# Recognizing a helix on hypoxanthine phosphoribosyltransferase

The target is hypoxanthine phosphoribosyltransferase from Bacteroidota, an enzyme of purine salvage. Its site is an exposed helix with glutamates at both ends and a largely nonpolar middle, flanked by a strand and a loop. The binder is a helical miniprotein of 67 residues.

Target sequence: MEPRTVTLHDCDFDTYICEEEIIAHITMMGEQLDKDYADKNPLFLAVLNGSFMFAADLMKRISIASEISFIRLSSYKDMQSTGTVKEILGLSEEVKGRHVVVLEDIVDTGHTVHGLLQQLEAKEPASLEVATLLLKPDCLQHDLKIRYVAKSIPNDFVVGYGLDYNGLGRNLRDIYKIVS

Starting binder: QKRYGNLTLREVLAFVRGQLIDAGVIKRSTRFPSDDALLAAYVKYYEENPEKLDWKNKTVYDLIKAQ

Predicted complex (target, then binder):
């Protein structure tokens, strides 16, 4: 069993959503995705680093033919500034005409995912949707349609299961909430 | 060995408990004398509040009732 309280840097965190509940939500999302994307060979586009555990567990629950790629938005920006245009163009060809599902660990304000969706839409996918492990619906600042949400949560700071505080906590099996 | 579709008993119990906490029916500190008591509380809640039965809760509710 994961500990009830963990300390990361200067903050304490209490267990909030246990691994078993997380997996229940992901399992049902996988069943929905199998149904919705049957015979479409979807491309899952996992946004690193935070989505890595979510993506791994979700893919274990996808039974249809599908593909996965990983993108790190800071690396994408660095690639543009360092002249790695060929890799960016390769991604453009990978997305065009595909049924794309973006995988995120958490959507709060929606700024990051909104910007990514605009860039991906310009690459002319056949369809484009978002699947997020966590959503903070009260924090949204954009008119976003998040089609697949594992769990909606209040506006609390959380870590674990891929989510970090200053680099730490991603490896925790449970999701923890900050103790004020 | 009870079967809950693609879910284990522990996953069902954790989901059900999370839903009752989110609905304000129980607190995080609330304890049940058995797993069956927790499942019964969940079933009772949605039988009394059928309008709140979203697709995930309907999925789990049906899996529990099929046992």

All structures and binding outcomes described here are computed, and none has been measured. Each mutant of the binder is made from the best design so far and compared with it.

## Around the acidic start of the target helix

The first mutation, R10E, reverses the charge of an arginine that forms a salt bridge with target Glu20. Predicted affinity decreases sharply. The new glutamate only grazes Glu20, probably because attraction has turned into repulsion.

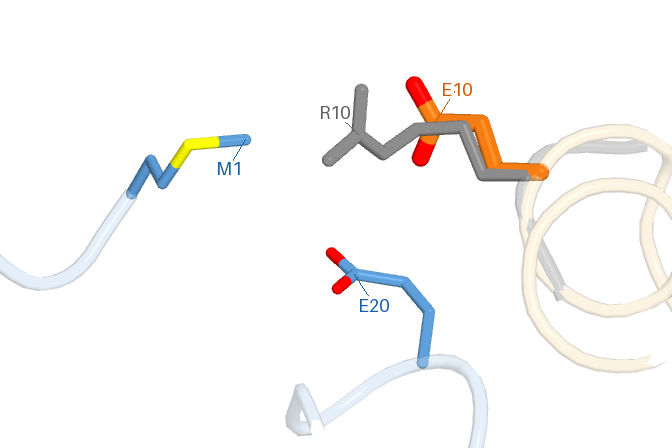
R10E beside target Met1 and Glu20, with the old side chain gray, the new one orange and target residues blue. The close-ups each come from a single predicted structure, whose polar contacts are dashed; the text goes by what most predictions agree on, which may be fewer bonds.

E11D shortens a glutamate that rests against target Glu20 and Ile23. The mutant is predicted to bind more weakly. Aspartate meets target Ala24 instead, and since the charge is the same, reach seems to matter here.

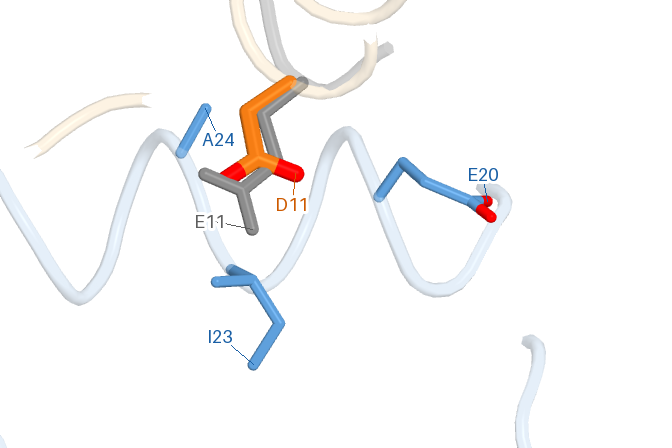
E11D with target Glu20, Ile23 and Ala24.

E11Y puts a ring at that position, while F15L removes one that lies across target Ala24, His25 and Met28. The modelled interaction gets much weaker. Tyrosine keeps the glutamate's partners, but leucine loses Met28. Although binder Leu7 gains that methionine, binder Trp55 leaves it, and the Glu20 salt bridge and a hydrogen bond to His25 disappear, suggesting a wider disturbance.

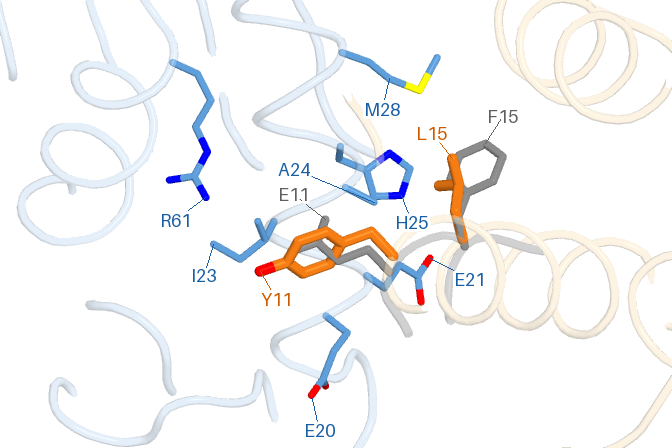
F15L and E11Y among target Glu20, Ile23, Ala24, His25 and Met28.

R10I replaces the bridging arginine, G18A adds a methyl group near target Glu21, and T59S removes one from a threonine touching target Met28. Predicted binding is greatly reduced. Isoleucine still contacts target Glu20 and alanine reaches Glu21, but serine has no stable partner. The missing salt bridge is one plausible cause.

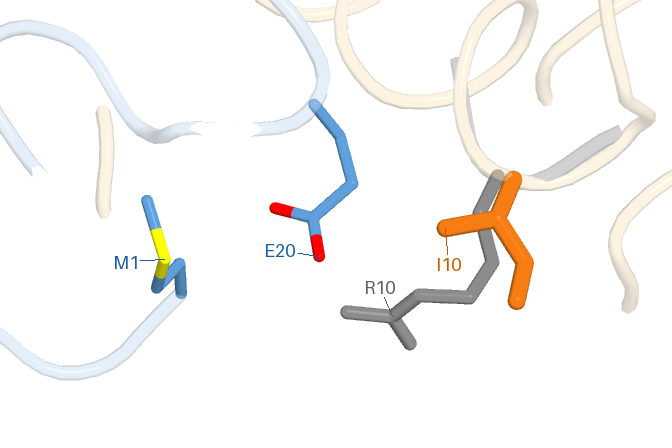
R10I near target Met1 and Glu20.

## The flanking strand and the binder's second helix

Binder Arg28 lies against target Tyr16 and hydrogen-bonds to its backbone. A mutant combining R28W with T59S scores below the starting design. Tryptophan turns to target Pro3 and Thr15, and serine again loses target Met28. Either lost attachment could be responsible.

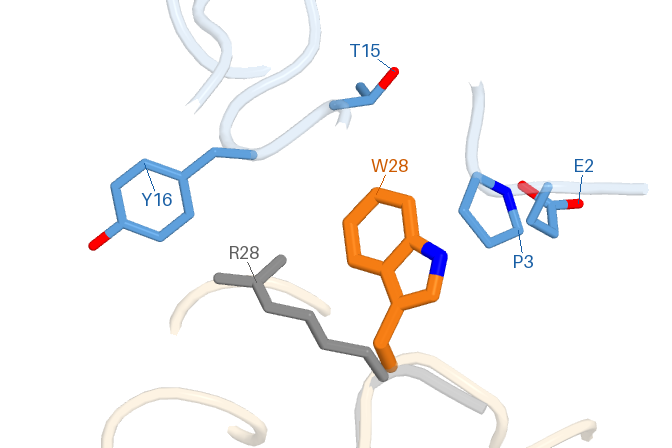
R28W with target Glu2, Pro3, Thr15 and Tyr16.

A40D changes an alanine in the binder's second helix that has no lasting contact with the target. Predicted affinity increases, and the mutation is carried forward. Aspartate makes no such contact either, so the contacts do not explain the gain.

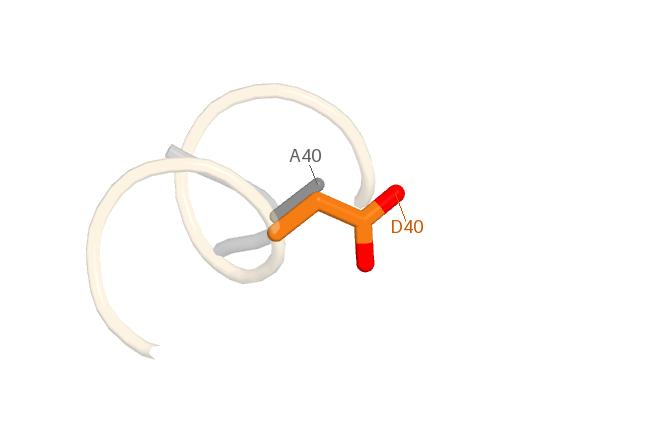
A40D, with no target residue close enough to draw.

## Around target Met28

L7F enlarges a loop leucine touching target Ala24 and Thr27, and D22E lengthens an aspartate that pairs with target Lys151 near the like-charged Glu21. The modelled interaction gets weaker. The salt bridge survives, but phenylalanine reaches target Met28 while binder Thr59 and Val60 lose it. The ring may displace these neighbours.

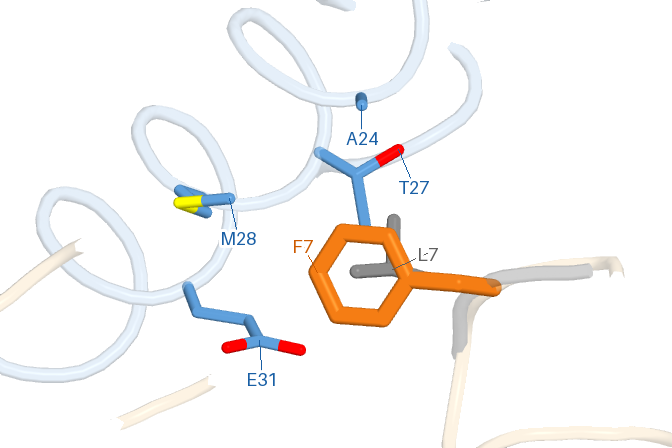
L7F with target Ala24, Thr27, Met28 and Glu31.

In the binder's third helix, Trp55 covers target Met28 and Gln32, and Val60 also meets Met28. With W55F and V60L, predicted affinity decreases steeply. Phenylalanine makes no stable contact, leucine only brushes Met28, and binder Thr59 loses it too. Enclosing the methionine apparently depends on shape as well as hydrophobicity.

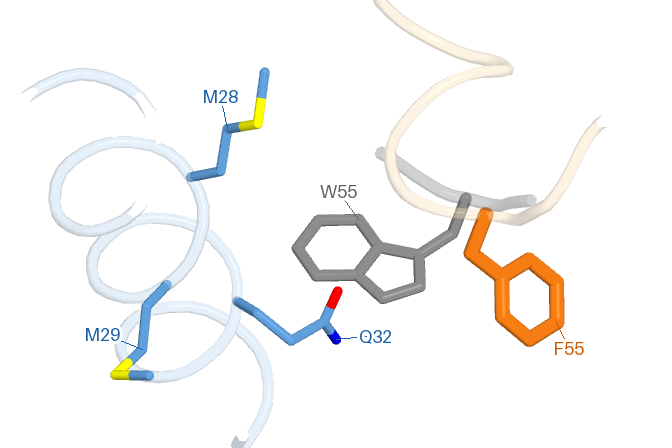
W55F beside target Met28, Met29 and Gln32.

R3M and A23G alter residues outside the interface. They accompany K56M, which replaces a lysine that touches target Met28 and hydrogen-bonds to target His25 and the backbone of Val149 and Ala150. This mutant is predicted to bind more tightly, and all three mutations are kept. Methionine nestles among target His25, Met28 and Met29. It may fill this niche without the cost of burying a charge, though its contribution is not isolated.

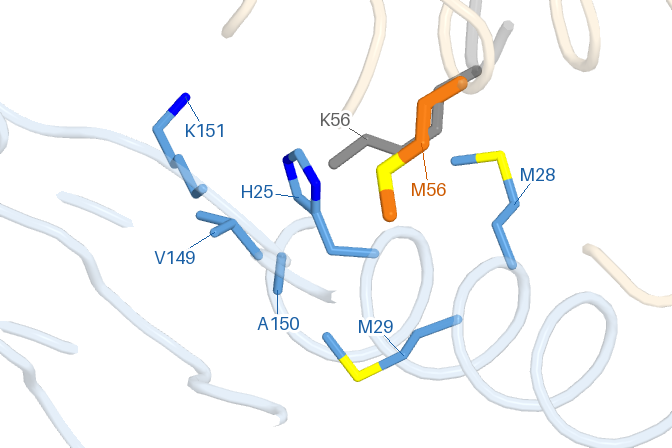
K56M among target His25, Met28, Met29, Val149 and Ala150.

## The periphery and the polar rim

V16S and P50R change residues in the binder's first and second helices, neither in regular contact with the target. Predicted binding is improved, making this the best design so far. Both new side chains also stay off the target, leaving the reason unclear.

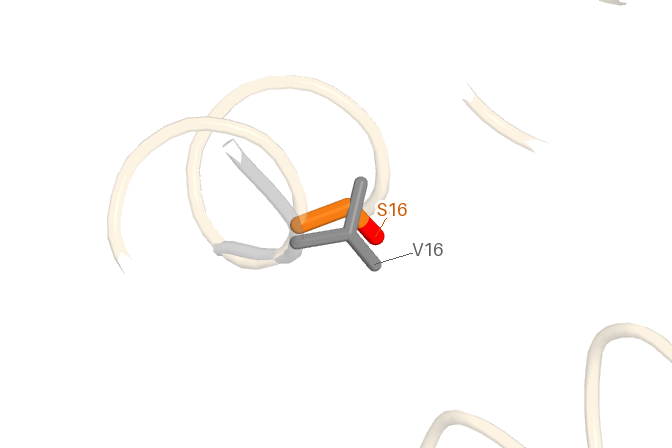
V16S, with no target residue within drawing range.

N6L replaces an asparagine hydrogen-bonded to target Glu31, E11Y again changes the glutamate on target Glu20 and Ile23, and Q19E charges a residue skimming target His25 and Lys151. The mutant scores far below the best design so far. It cannot be placed reliably on the target, so its contacts are unknown.

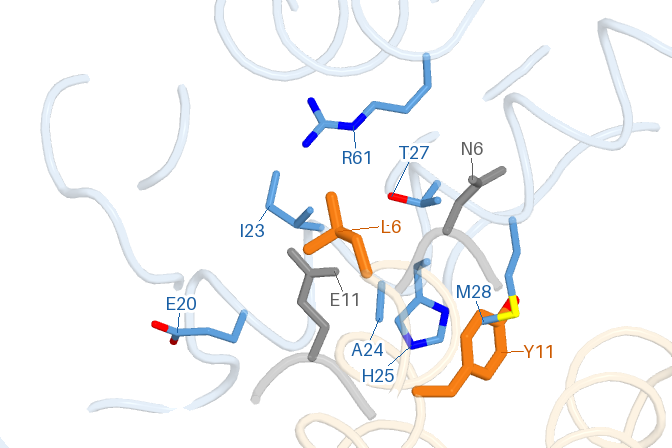
N6L and E11Y laid onto the earlier design's pose, near target Glu20, Ile23, Ala24 and Thr27.

R10M and E11K change the two residues on target Glu20, while R28E replaces the arginine on target Tyr16. Predicted affinity decreases. Lysine takes over the Glu20 salt bridge and touches target Ile23 and Ala24, but methionine scarcely reaches Glu20 and the new glutamate abandons Tyr16. The relocated bridge may compensate only in part.

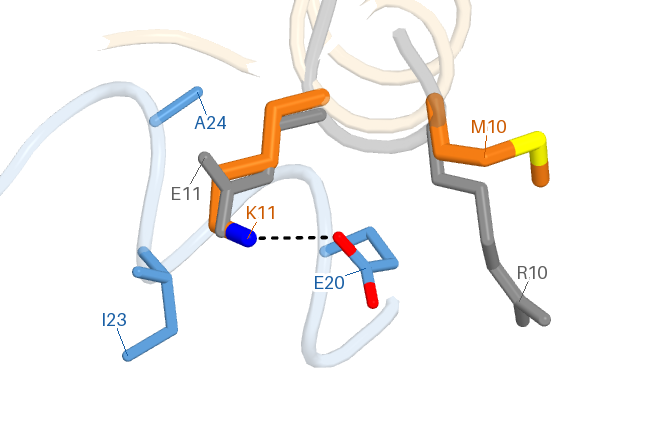
E11K and R10M with target Glu20, Ile23 and Ala24.

Q19A trims the glutamine near target His25, R50K exchanges a charged residue outside the interface, and T59K lengthens a neighbour of target Met28. Predicted binding is essentially unchanged, and the mutations are not kept. Binder Lys59 retains Met28 and pairs with target Glu31, but nearby target Lys35 may offset that attraction.

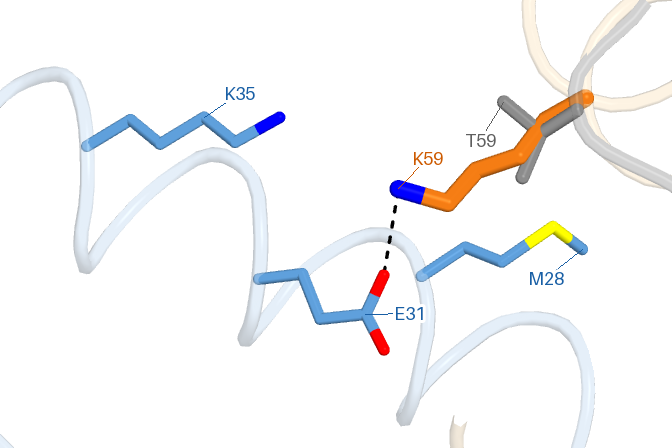
T59K with target Met28, Glu31 and Lys35.

L7I reshapes the leucine on target Ala24 and Thr27, and R10Q neutralizes the partner of target Glu20. Weaker binding is predicted. Isoleucine adds target Met28, but glutamine hardly meets Glu20, and binder Asn6 sits less closely against target Glu31. Loss of the salt bridge is again a likely contributor.

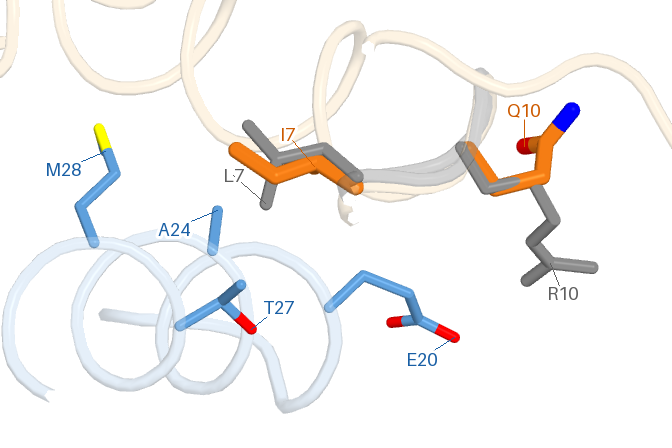
L7I and R10Q with target Glu20, Ala24, Thr27 and Met28.

## The niche by target His25 and the adjoining helix face

Binder Met56 now contacts target His25, Met28, Met29 and Ala150. M56Y scores about level with the best design so far, and methionine stays. Tyrosine gives up Met29 but touches target Val149 and hydrogen-bonds to its backbone, while binder Leu7 gains Met28. The exchange appears to be even.

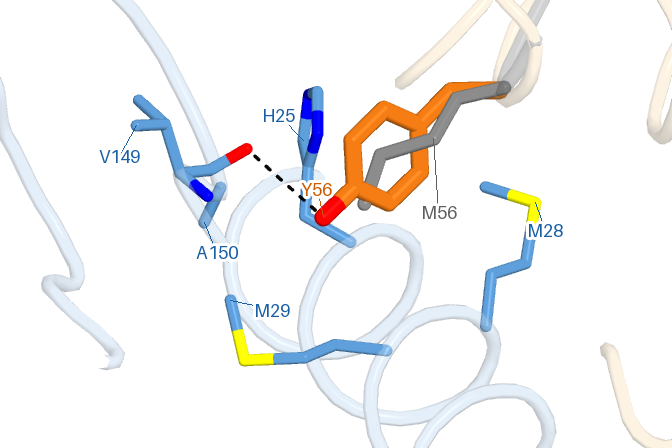
M56Y among target His25, Met28, Met29, Val149 and Ala150.

M56L changes the same methionine, together with N6R at the partner of target Glu31 and D22Q at the partner of target Lys151. The modelled interaction gets far weaker. Leucine loses target His25 and Met29, and arginine trades the Glu31 hydrogen bond for a salt bridge to target Asp34. Glutamine hydrogen-bonds to Lys151 and the backbone of target Ser152. These new links probably cannot make up for an emptier niche and the lost Lys151 bridge.

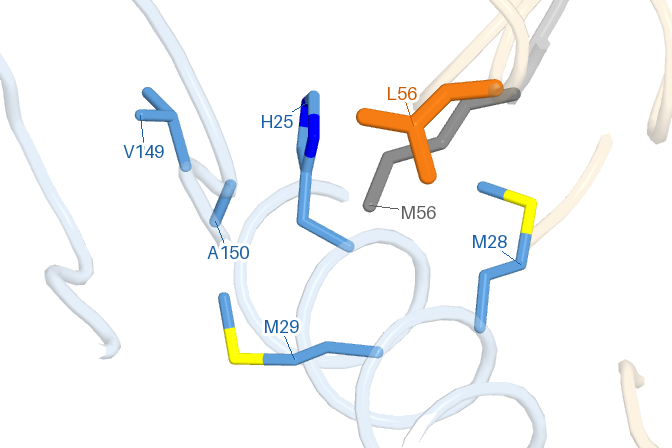
M56L with target His25, Met28, Met29, Val149 and Ala150.

E11W puts tryptophan in place of the glutamate against target Glu20 and Ile23. Predicted binding is greatly reduced, and no dependable bound arrangement emerges. The ring may be too bulky here, which would also fit both tyrosine mutants at this position.

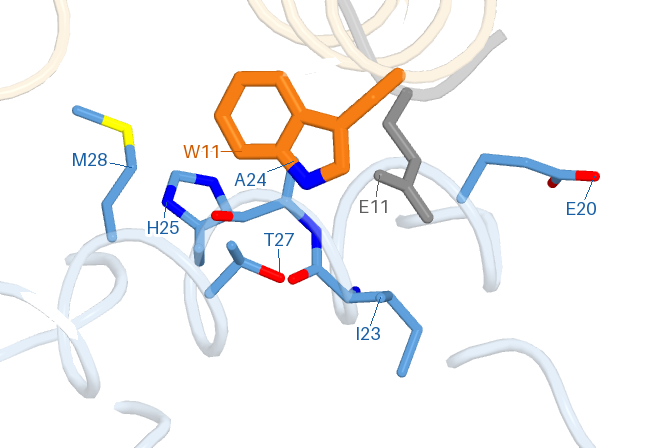
E11W near target Glu20, Ile23, Ala24 and Thr27.

N6Q lengthens the partner of target Glu31, F15L removes the ring over target Ala24, His25 and Met28, and T59F enlarges another neighbour of Met28. The mutant is predicted to bind much more weakly. All three residues keep their partners, but the Glu31 hydrogen bond is gone. Binder Glu11 also loses target Glu20 and Ile23, and binder Met56 loses target Met29, suggesting that the binder sits differently.

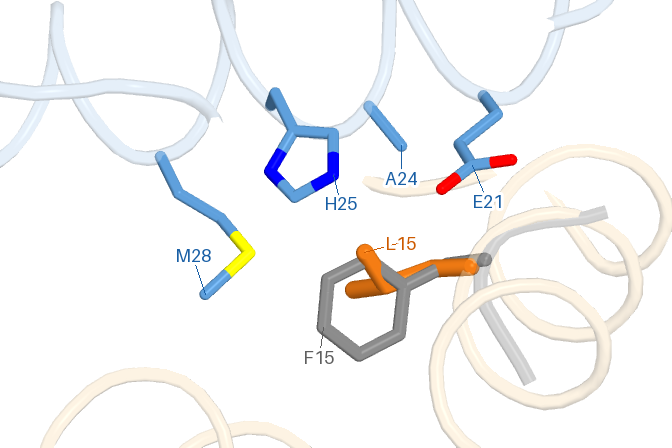
F15L with target Glu21, Ala24, His25 and Met28.

## The interface as a whole

The best design overall carries R3M, V16S, A23G, A40D, P50R and K56M. It scores far above the start, and its interface is predicted with confidence.

Final binder: QKMYGNLTLREVLAFSRGQLIDGGVIKRSTRFPSDDALLDAYVKYYEENREKLDWMNKTVYDLIKAQ

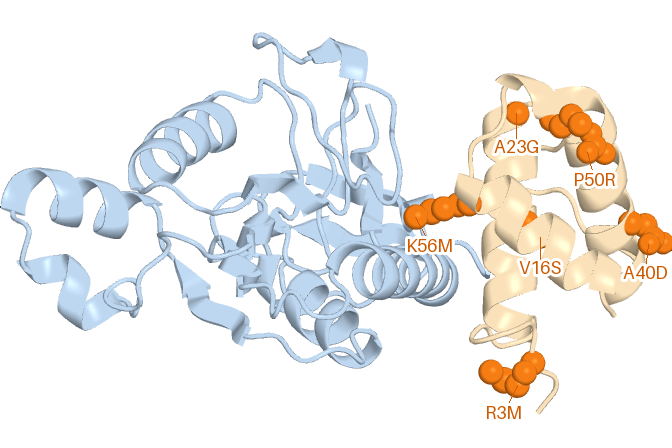
The final complex, with the target pale blue, the binder pale orange and side chains that differ from the start as orange spheres.

The predictions favor a closely fitted, largely nonpolar cover for target Met28, built from binder Phe15, Trp55, Thr59 and Val60, with Leu7 alongside. At binder position 56, methionine or tyrosine suits the niche by target His25.

Around this core, they favor binder Arg10 paired with target Glu20 and a side chain of glutamate's reach at position 11. The best design also keeps binder Asn6 on target Glu31, binder Asp22 on target Lys151 and binder Arg28 on target Tyr16, although these three are tested only alongside other mutations. Positions outside the interface can improve predicted binding as well.

The predictions argue against an acid at binder position 10 and against aspartate or a large ring at 11. With less certainty, they also disfavor neutral residues at 10 and smaller side chains at 15, 55 and 59.